Engineer: The target is a bacterial zinc finger DksA/TraR C4-type domain-containing protein.

Target sequence: MRRRELEEFKKALLEERKRIITTIKRKQRDLMERDSDHQGTLSSLLINPAEVSDNSHSREMTAELINRINRVVRQIDDALERINDGSFGICILCKSPIPLERLRAIPYTPYCVKCQMKFERSKVIVN

Starting minibinder sequence: QLEAILNSLGKDFFEDSIDKFQEFASIVRNFYNAMKKAKSEKDKKKAEKAFKKAMKKLRKKIKKEDGPSAAKRFKYLQNYIIKLIRELVKEEQ

Structure prediction before any mutation:
Amino acid sequence: MRRRELEEFKKALLEERKRIITTIKRKQRDLMERDSDHQGTLSSLLINPAEVSDNSHSREMTAELINRINRVVRQIDDALERINDGSFGICILCKSPIPLERLRAIPYTPYCVKCQMKFERSKVIVN
Amino acid sequence: QLEAILNSLGKDFFEDSIDKFQEFASIVRNFYNAMKKAKSEKDKKKAEKAFKKAMKKLRKKIKKEDGPSAAKRFKYLQNYIIKLIRELVKEEQ
Repeated sequence: MRRRELEEFKKALLEERKRIITTIKRKQRDLMERDSDHQGTLSSLLINPAEVSDNSHSREMTAELINRINRVVRQIDDALERINDGSFGICILCKSPIPLERLRAIPYTPYCVKCQMKFERSKVIVN
Repeated sequence: QLEAILNSLGKDFFEDSIDKFQEFASIVRNFYNAMKKAKSEKDKKKAEKAFKKAMKKLRKKIKKEDGPSAAKRFKYLQNYIIKLIRELVKEEQ
């Protein structure tokens, strides 16, 4: 892979990393504001004065989203390391080159599309 | 198969938005069905045009909510999907 292409991918990875971190901070801030806001609806004041708190289902869904986002941050950091050690753009399973078209869409992917599809067919965890 | 393509590309791209993934998947399924029914290259080009038009609307939403870098990556994803769907339909015929 050309040095210029590697620099472009490194820039894209760092930009995506920054975007993802900003997204996490925004979601965490929105959650805190909602907790401190006393809900701000008349139905909360009149009907449910003991509306205790957090819907534990809602917090579990938010935690799952944050966990998925953190997994992507980890994938980004792993991809940056592959740039540093010269292995970026090679599928870590089959060792085939990952097409530039795929890398431009998903620069942190460790897999070619064929290997990723095998995981999607056999993985329970993805669902 | 189509569902494996959607899962392998869409979930990775839309990790923080199930609603955008569902919209993306719907558009890709419609494109796949139109490509399967297409009898001529003219029909295939028509299906691609409709797919690009639908994806442009989603790309604007991505640009507004996730920024111009994400919209640029989505454009690459869109073009890659066209290639993969053409290959999938060809193999099935």

Analyst: All structures and binding effects here are predicted by computation, not measured in a laboratory.

Engineer: The first mutation is Asp66Tyr, in the binder's third helix. Asp66 forms a salt bridge with the target's Arg19. What happens?

Analyst: Expected binding is about the same, so the starting design remains the baseline. Tyr66 only grazes Arg19, which suggests that the salt bridge is dispensable.

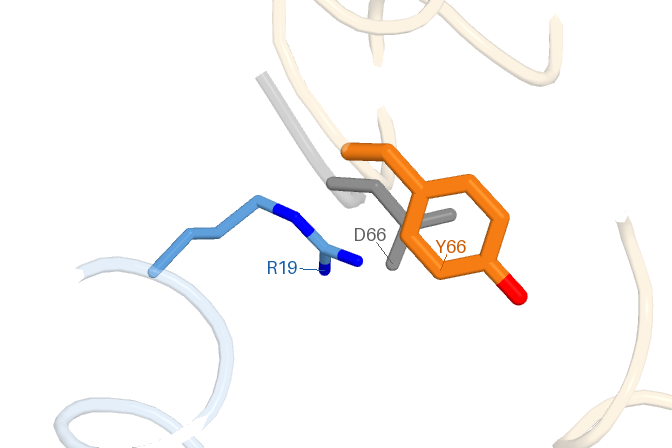
Asp66Tyr beside target Arg19, with the old side chain gray, the new one orange and target residues blue. Here and below, any dashes link polar atoms that lie close in one sampled model; the discussion ignores those that don't recur across predictions.

Engineer: What about Leu9Gly, in the first helix? Leu9 lightly brushes the target's Arg102 and Ile106.

Analyst: No real change is predicted, and the baseline stays. Gly9 still skims Ile106, while binder Ser8 gains a backbone hydrogen bond with Arg102 and binder Glu15 engages the target's Arg68 and Arg71. Those gains may offset whatever the leucine supplied.

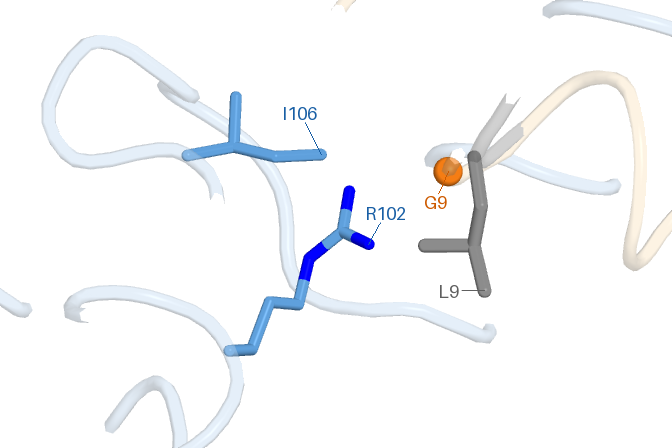
Leu9Gly with target Arg102 and Ile106.

Engineer: In the same helix, Ala4 rests against the target's Met117. How does Ala4Leu fare?

Analyst: It is expected to be a stronger binder and becomes the baseline. Leu4 keeps Met117 and also reaches Glu120 and Arg121, while binder Glu15 settles against the target's Arg68. The longer side chain probably covers more of this target helix, where even charged residues offer hydrocarbon stems to lean on.

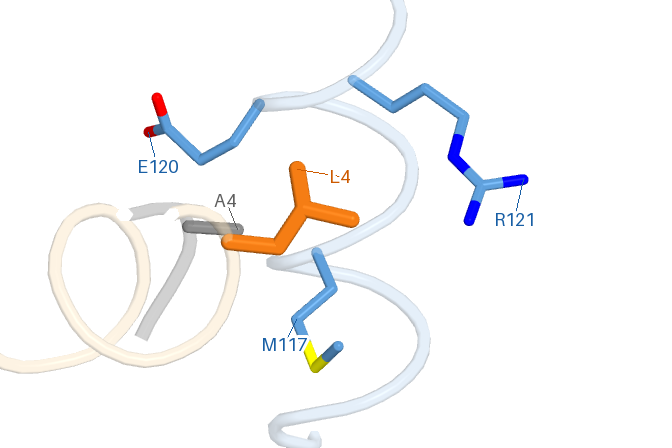
Ala4Leu with target Met117, Glu120 and Arg121.

Engineer: Ile18, in the second helix, has no consistent contact with the target. What does Ile18Leu do?

Analyst: Predicted binding holds level, so it is not adopted. Leu18 just brushes the target's Arg68, and exchanging similar hydrophobic residues at the rim probably changes little.

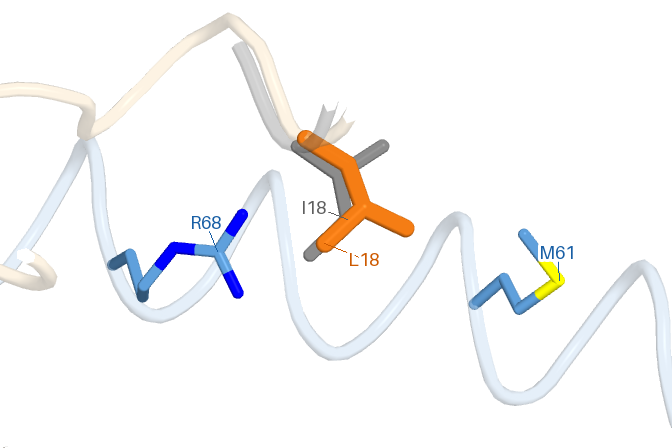
Ile18Leu near target Met61 and Arg68, with the old binder laid onto the new pose.

Engineer: Next is Leu4Phe. Leu4 lies across the target's Met117, Glu120 and Arg121.

Analyst: A weaker binder is expected, and leucine stays. Phe4 retains Glu120 and Arg121 but loses Met117. Binder Asn7 also loses Glu120, although binder Tyr80 picks up the target's Val113. The rigid ring may fit this surface less well than a branched aliphatic chain.

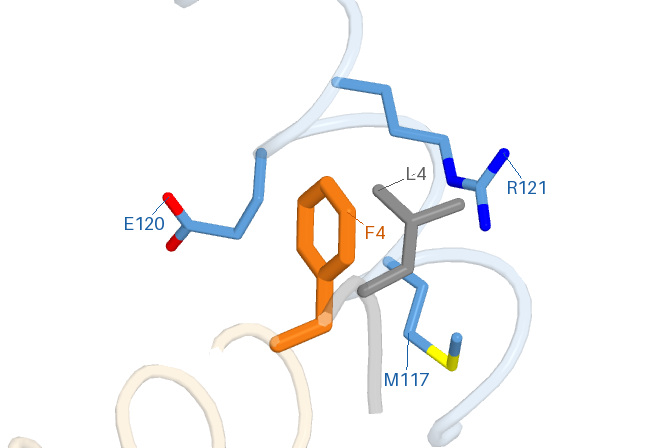
Leu4Phe with target Met117, Glu120 and Arg121.

Engineer: And Arg73Val, in the fourth helix? Arg73 makes a salt bridge with the target's Glu16, hydrogen-bonds to the backbone of its Ala105, and contacts Ala105 and Pro107. It also sits near the target's like-charged Arg19.

Analyst: That design is expected to be a much weaker binder and is dropped. It has no reliably predicted placement on the target, so new contacts cannot be described. Valine is short and has no side-chain hydrogen-bonding group, so it probably cannot replace arginine's reach to the target backbone.

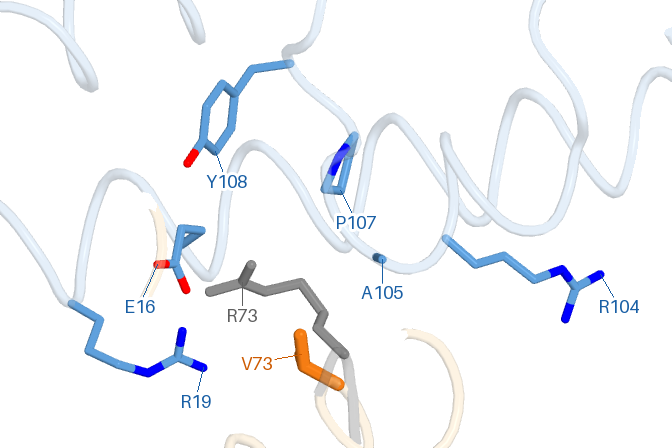
Arg73Val with target Glu16, Arg19, Arg104, Ala105, Pro107 and Tyr108.

Engineer: Now Leu4Tyr, Asn7His and Tyr80Glu come together. On the target, Leu4 touches Met117, Glu120 and Arg121, Asn7 touches Glu120, and Tyr80, in the binder's fourth helix, lies against Glu101 and Arg102.

Analyst: The prediction is for a far weaker binder, and none is kept. The pose is too uncertain to read. A ring at position 4 may again fit poorly, and Glu80 could repel Glu101, but the effects cannot be separated.

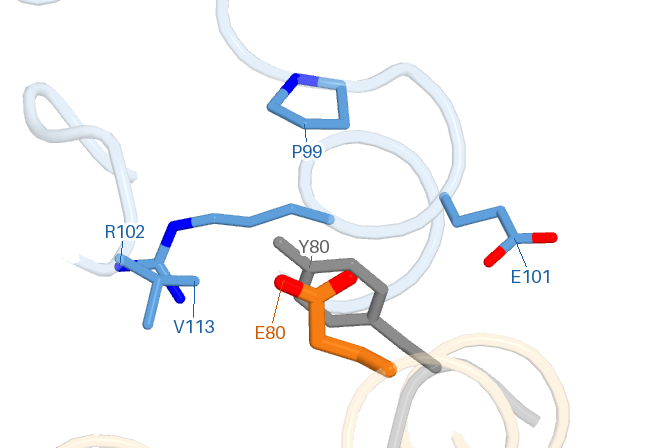
Tyr80Glu with target Pro99, Glu101, Arg102 and Val113.

Engineer: Tyr76, also in the fourth helix, leans on the target's Arg104 and Ala105. What comes of Tyr76Gln?

Analyst: It is expected to be a weaker binder, so tyrosine remains. Again, no dependable pose emerges. The ring probably gives those residues a broad, flat surface that a flexible, polar glutamine cannot provide.

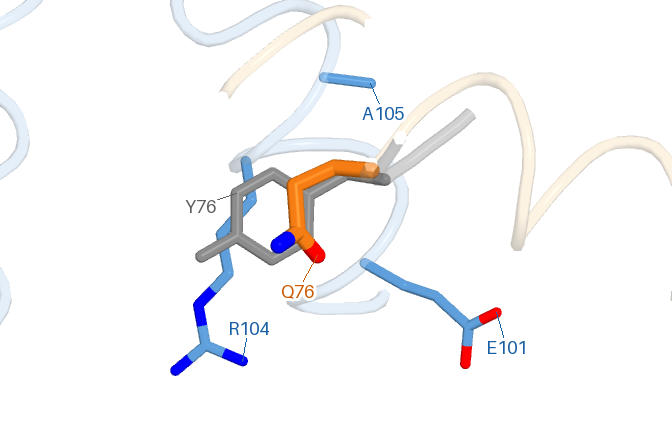
Tyr76Gln with target Glu101, Arg104 and Ala105.

Engineer: The next design combines Asp12Glu, Ile27Leu and Ala70Lys. Asp12, in the first helix, only skims the target's Arg102, Ile106, Tyr108 and Gln116. Ile27 in the second helix and Ala70 in the fourth make no lasting target contact.

Analyst: This is expected to be a much stronger binder, and all three enter the baseline. Glu12 forms a salt bridge with Arg102, touches Ile106 and Gln116, and makes a backbone hydrogen bond with Tyr108 and another hydrogen bond with Thr109. Leu27 stays off the interface, and Lys70 lies along the target's Arg19 despite their shared charge. Binder Glu15 gains a salt bridge with the target's Arg68, and binder Arg73 no longer crowds Arg19. The added contacts plausibly help, but no single mutation can take the credit.

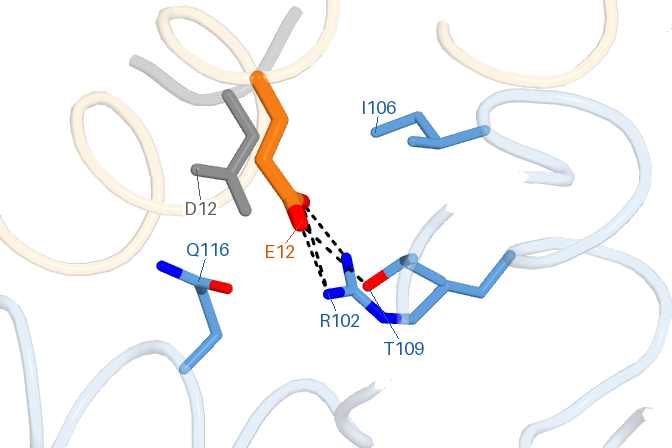
Asp12Glu with target Arg102, Ile106, Thr109 and Gln116.

Engineer: What about Arg73His? Arg73 still pairs with the target's Glu16, bonds to the Ala105 backbone and touches Ala105 and Pro107.

Analyst: Expected strength is essentially unchanged, and arginine stays. His73 gives up the salt bridge but hydrogen-bonds to the backbone of the target's Arg104 and keeps Pro107. Set beside valine, albeit on a different baseline, this suggests that a backbone bond and close packing matter more than charge.

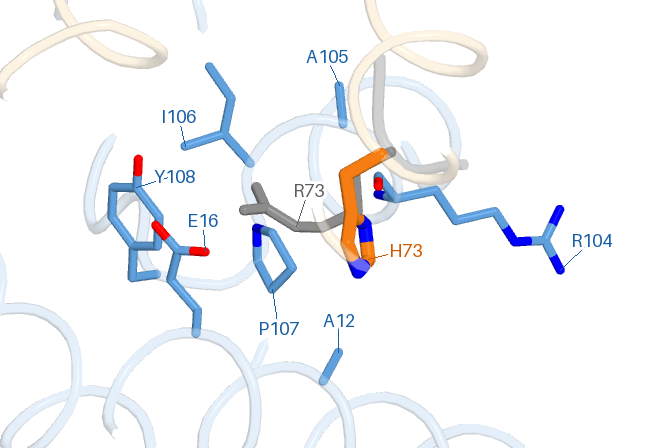
Arg73His with target residues including Glu16, Arg104, Ala105 and Pro107.

Engineer: Lys83, further along that helix, forms a salt bridge with the target's Glu101. How does Lys83Arg compare?

Analyst: The two are expected to bind about equally, so the baseline holds. Arg83 keeps the bridge and lies closer against Glu101, while binder Glu15 loses its bridge to the target's Arg68. Either positive side chain seems to serve.

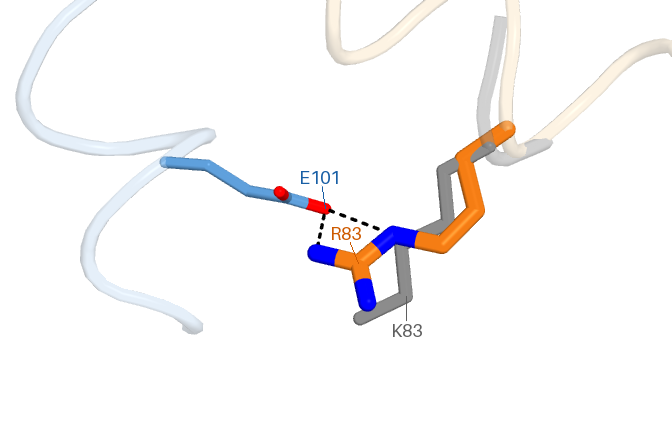
Lys83Arg with target Glu101.

Engineer: And Lys70Arg? Lys70 runs alongside the target's positively charged Arg19.

Analyst: It is predicted to be neither stronger nor weaker, and lysine is retained. Arg70 adds a salt bridge with the target's Glu16 but remains against Arg19. An exposed salt bridge competes with water, which may be why it adds little.

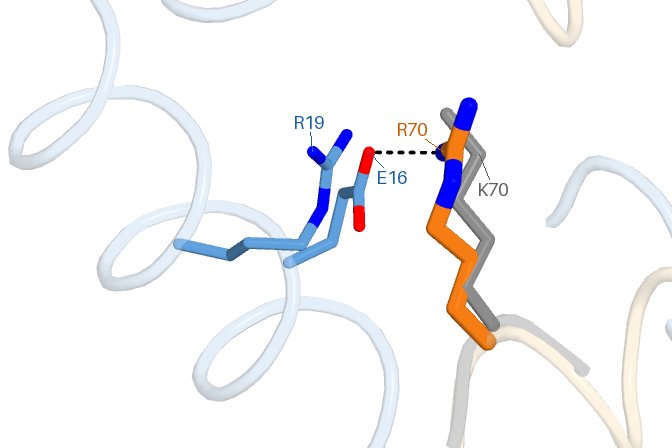
Lys70Arg with target Glu16 and Arg19.

Engineer: Next come Phe13Tyr, Lys70Gln and Tyr80Glu together. Phe13, in the first helix, grazes the target's Ala105, Ile106 and Tyr108. Lys70 touches its Arg19, and Tyr80 its Glu101 and Arg102.

Analyst: A much weaker binder is expected, and the set is discarded. Tyr13 rests on Ile106, Gln70 hardly reaches Arg19, and Glu80 leaves both former partners, merely brushing the target's Val113. Binder Tyr76 gains Glu101, but binder Asn7, Glu15 and Ser69 lose contacts with the target's Glu120, Arg68 and Glu15, respectively. Tyr80Glu, shared with the earlier weakened triple, is a suspect because it swaps a ring for an acid beside an acid, but it never appears alone.

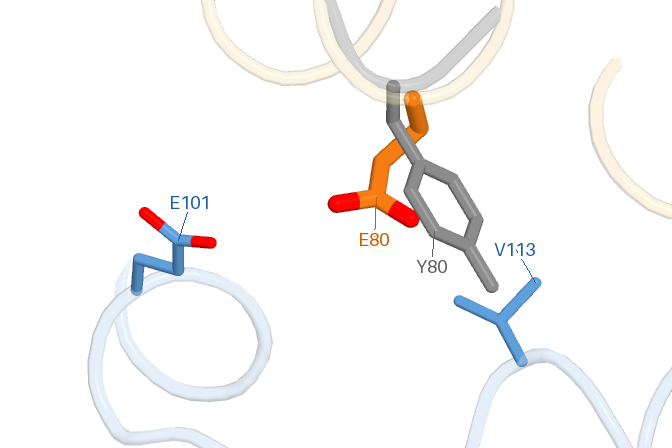
Tyr80Glu near target Glu101 and Val113, with the old binder laid onto the new pose.

Engineer: The binder's Glu15 sits in the loop after the first helix. It has salt bridges with the target's Arg68 and Arg71, a backbone hydrogen bond with Arg68, and contact with Arg68 and Val72. What does Glu15Tyr do?

Analyst: It is expected to be a stronger binder and takes over as the baseline. Tyr15 keeps the backbone bond, hydrogen-bonds to the target's Glu16 and Arg19, and nestles among its Glu16, Ile20, Ile69, Val72 and Tyr108. Covering that largely hydrophobic patch while satisfying the hydroxyl probably outweighs the lost salt bridges.

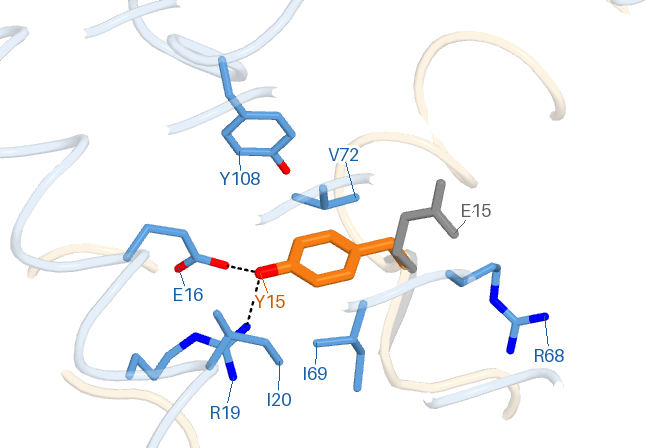
Glu15Tyr with target Glu16, Arg19, Ile20, Arg68, Ile69, Val72 and Tyr108.

Engineer: Glu12Asp restores the original residue. Glu12 pairs with the target's Arg102, touches Ile106 and Gln116, and hydrogen-bonds with Tyr108 and Thr109.

Analyst: Predicted binding stays about where it was, and Glu12 remains. Asp12 keeps Ile106 and the backbone bond with Tyr108, but forms its salt bridge with the target's Arg71. Nearby, binder Ile18 gains the target's Met61, Leu9 loses its Val113, and Lys11 approaches its like-charged Arg68. Either acid apparently finds a partner, so glutamate alone may not explain the earlier large gain.

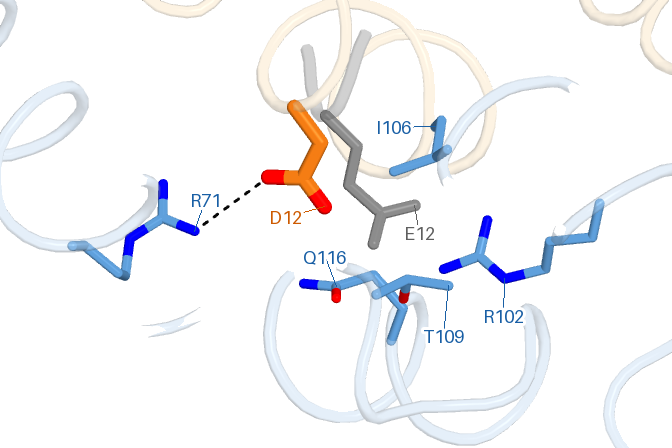
Glu12Asp with target Arg71, Arg102, Ile106, Thr109 and Gln116.

Engineer: What about Asp66Phe? Asp66 now lies against the target's Arg19 as well as forming a salt bridge with it.

Analyst: The design is expected to bind much like the baseline, which stands. Phe66 rests on Arg19, and binder Lys70 loses its contact there. As with tyrosine, the charge at this position appears optional.

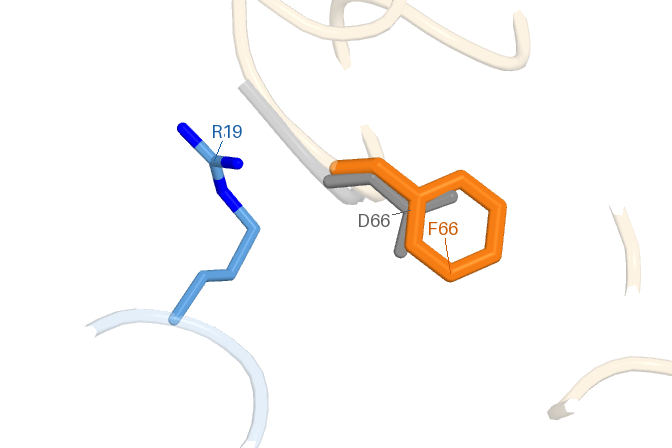
Asp66Phe with target Arg19.

Engineer: Ser69, in the fourth helix, touches and hydrogen-bonds to the target's Glu15. How does Ser69Val do?

Analyst: No appreciable shift in strength is expected, so serine stays. Valine loses that bond but contacts the target's Ala12 and Glu15, and binder Arg73 gains a hydrogen bond to the target's Tyr108. The trade seems roughly even.

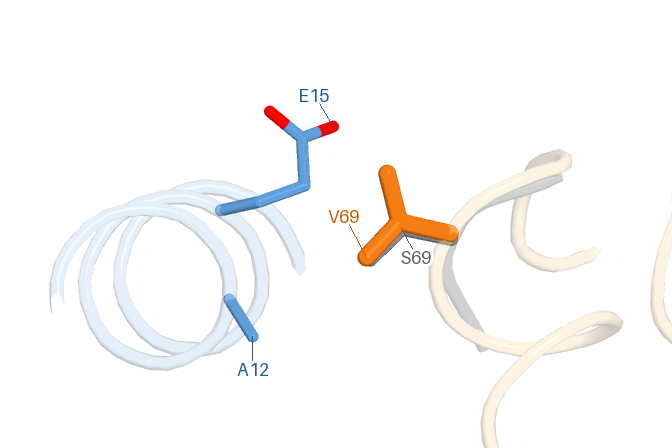
Ser69Val with target Ala12 and Glu15.

Engineer: Now take Leu4Ala, Lys70Met and Lys75Leu. Leu4 covers the target's Met117, Glu120 and Arg121. Lys70 touches its Arg19 and here also bridges to its Glu16. Lys75, in the fourth helix, has no regular target contact.

Analyst: Together they leave expected binding about the same and are not carried forward. Ala4 keeps only Met117, which binder Ser8 now also touches. Met70 lies on Arg19 with neither the charge repulsion nor the bridge, binder Asp66 loses its packing there, and Leu75 stays clear of the target. The other changes may offset losing leucine, or leucine may matter less in this baseline. The contacts do not settle it.

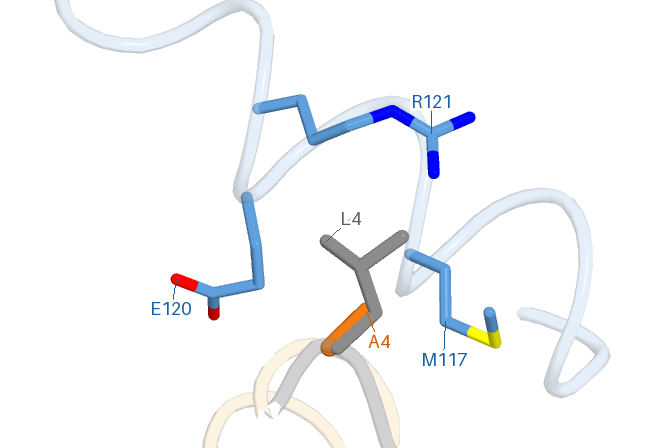
Leu4Ala with target Met117, Glu120 and Arg121.

Engineer: Which design is best overall?

Analyst: The one carrying Ala4Leu, Asp12Glu, Glu15Tyr, Ile27Leu and Ala70Lys. It is expected to be a far stronger binder than the starting design, and its interface is predicted with confidence.

Final sequence: QLELILNSLGKEFFYDSIDKFQEFASLVRNFYNAMKKAKSEKDKKKAEKAFKKAMKKLRKKIKKEDGPSKAKRFKYLQNYIIKLIRELVKEEQ

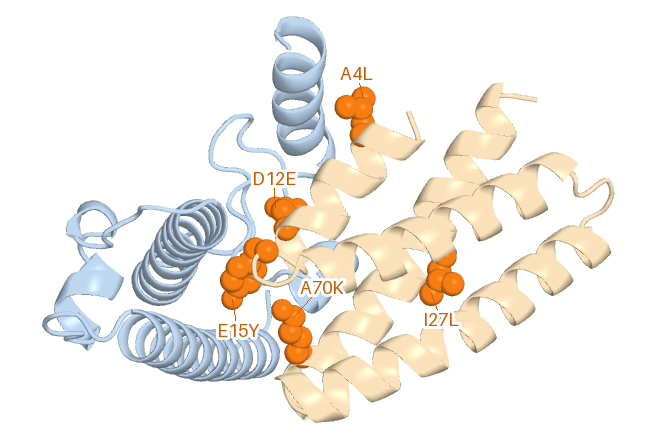
The whole final complex, with the target pale blue, the binder pale orange and side chains that differ from the start as orange spheres.

Engineer: So what does this target want from a binder?

Analyst: The predictions favor well-fitted packing supported by hydrogen bonds. At binder position 15, they favor tyrosine, with its ring among the target's Ile20, Ile69, Val72 and Tyr108 and polar partners in Glu16 and Arg19. At position 4, they favor leucine against Met117, Glu120 and Arg121, though alanine is tolerated in one combination.

In the binder's fourth helix, position 73 suits arginine or histidine, which can touch the target's Pro107 and bond to the nearby backbone. Tyrosine is favored at 76, against Arg104 and Ala105, and probably at 80, against Glu101 and Arg102.

Other binder positions allow more choice: either acid at 12, either lysine or arginine at 70 and 83, an acid or a ring at 66, and serine or valine at 69. Several salt bridges can be lost or added with little predicted effect. The predictions argue against valine at 73, glutamine at 76, phenylalanine at 4 and, less certainly, tyrosine at 4 and glutamate at 80.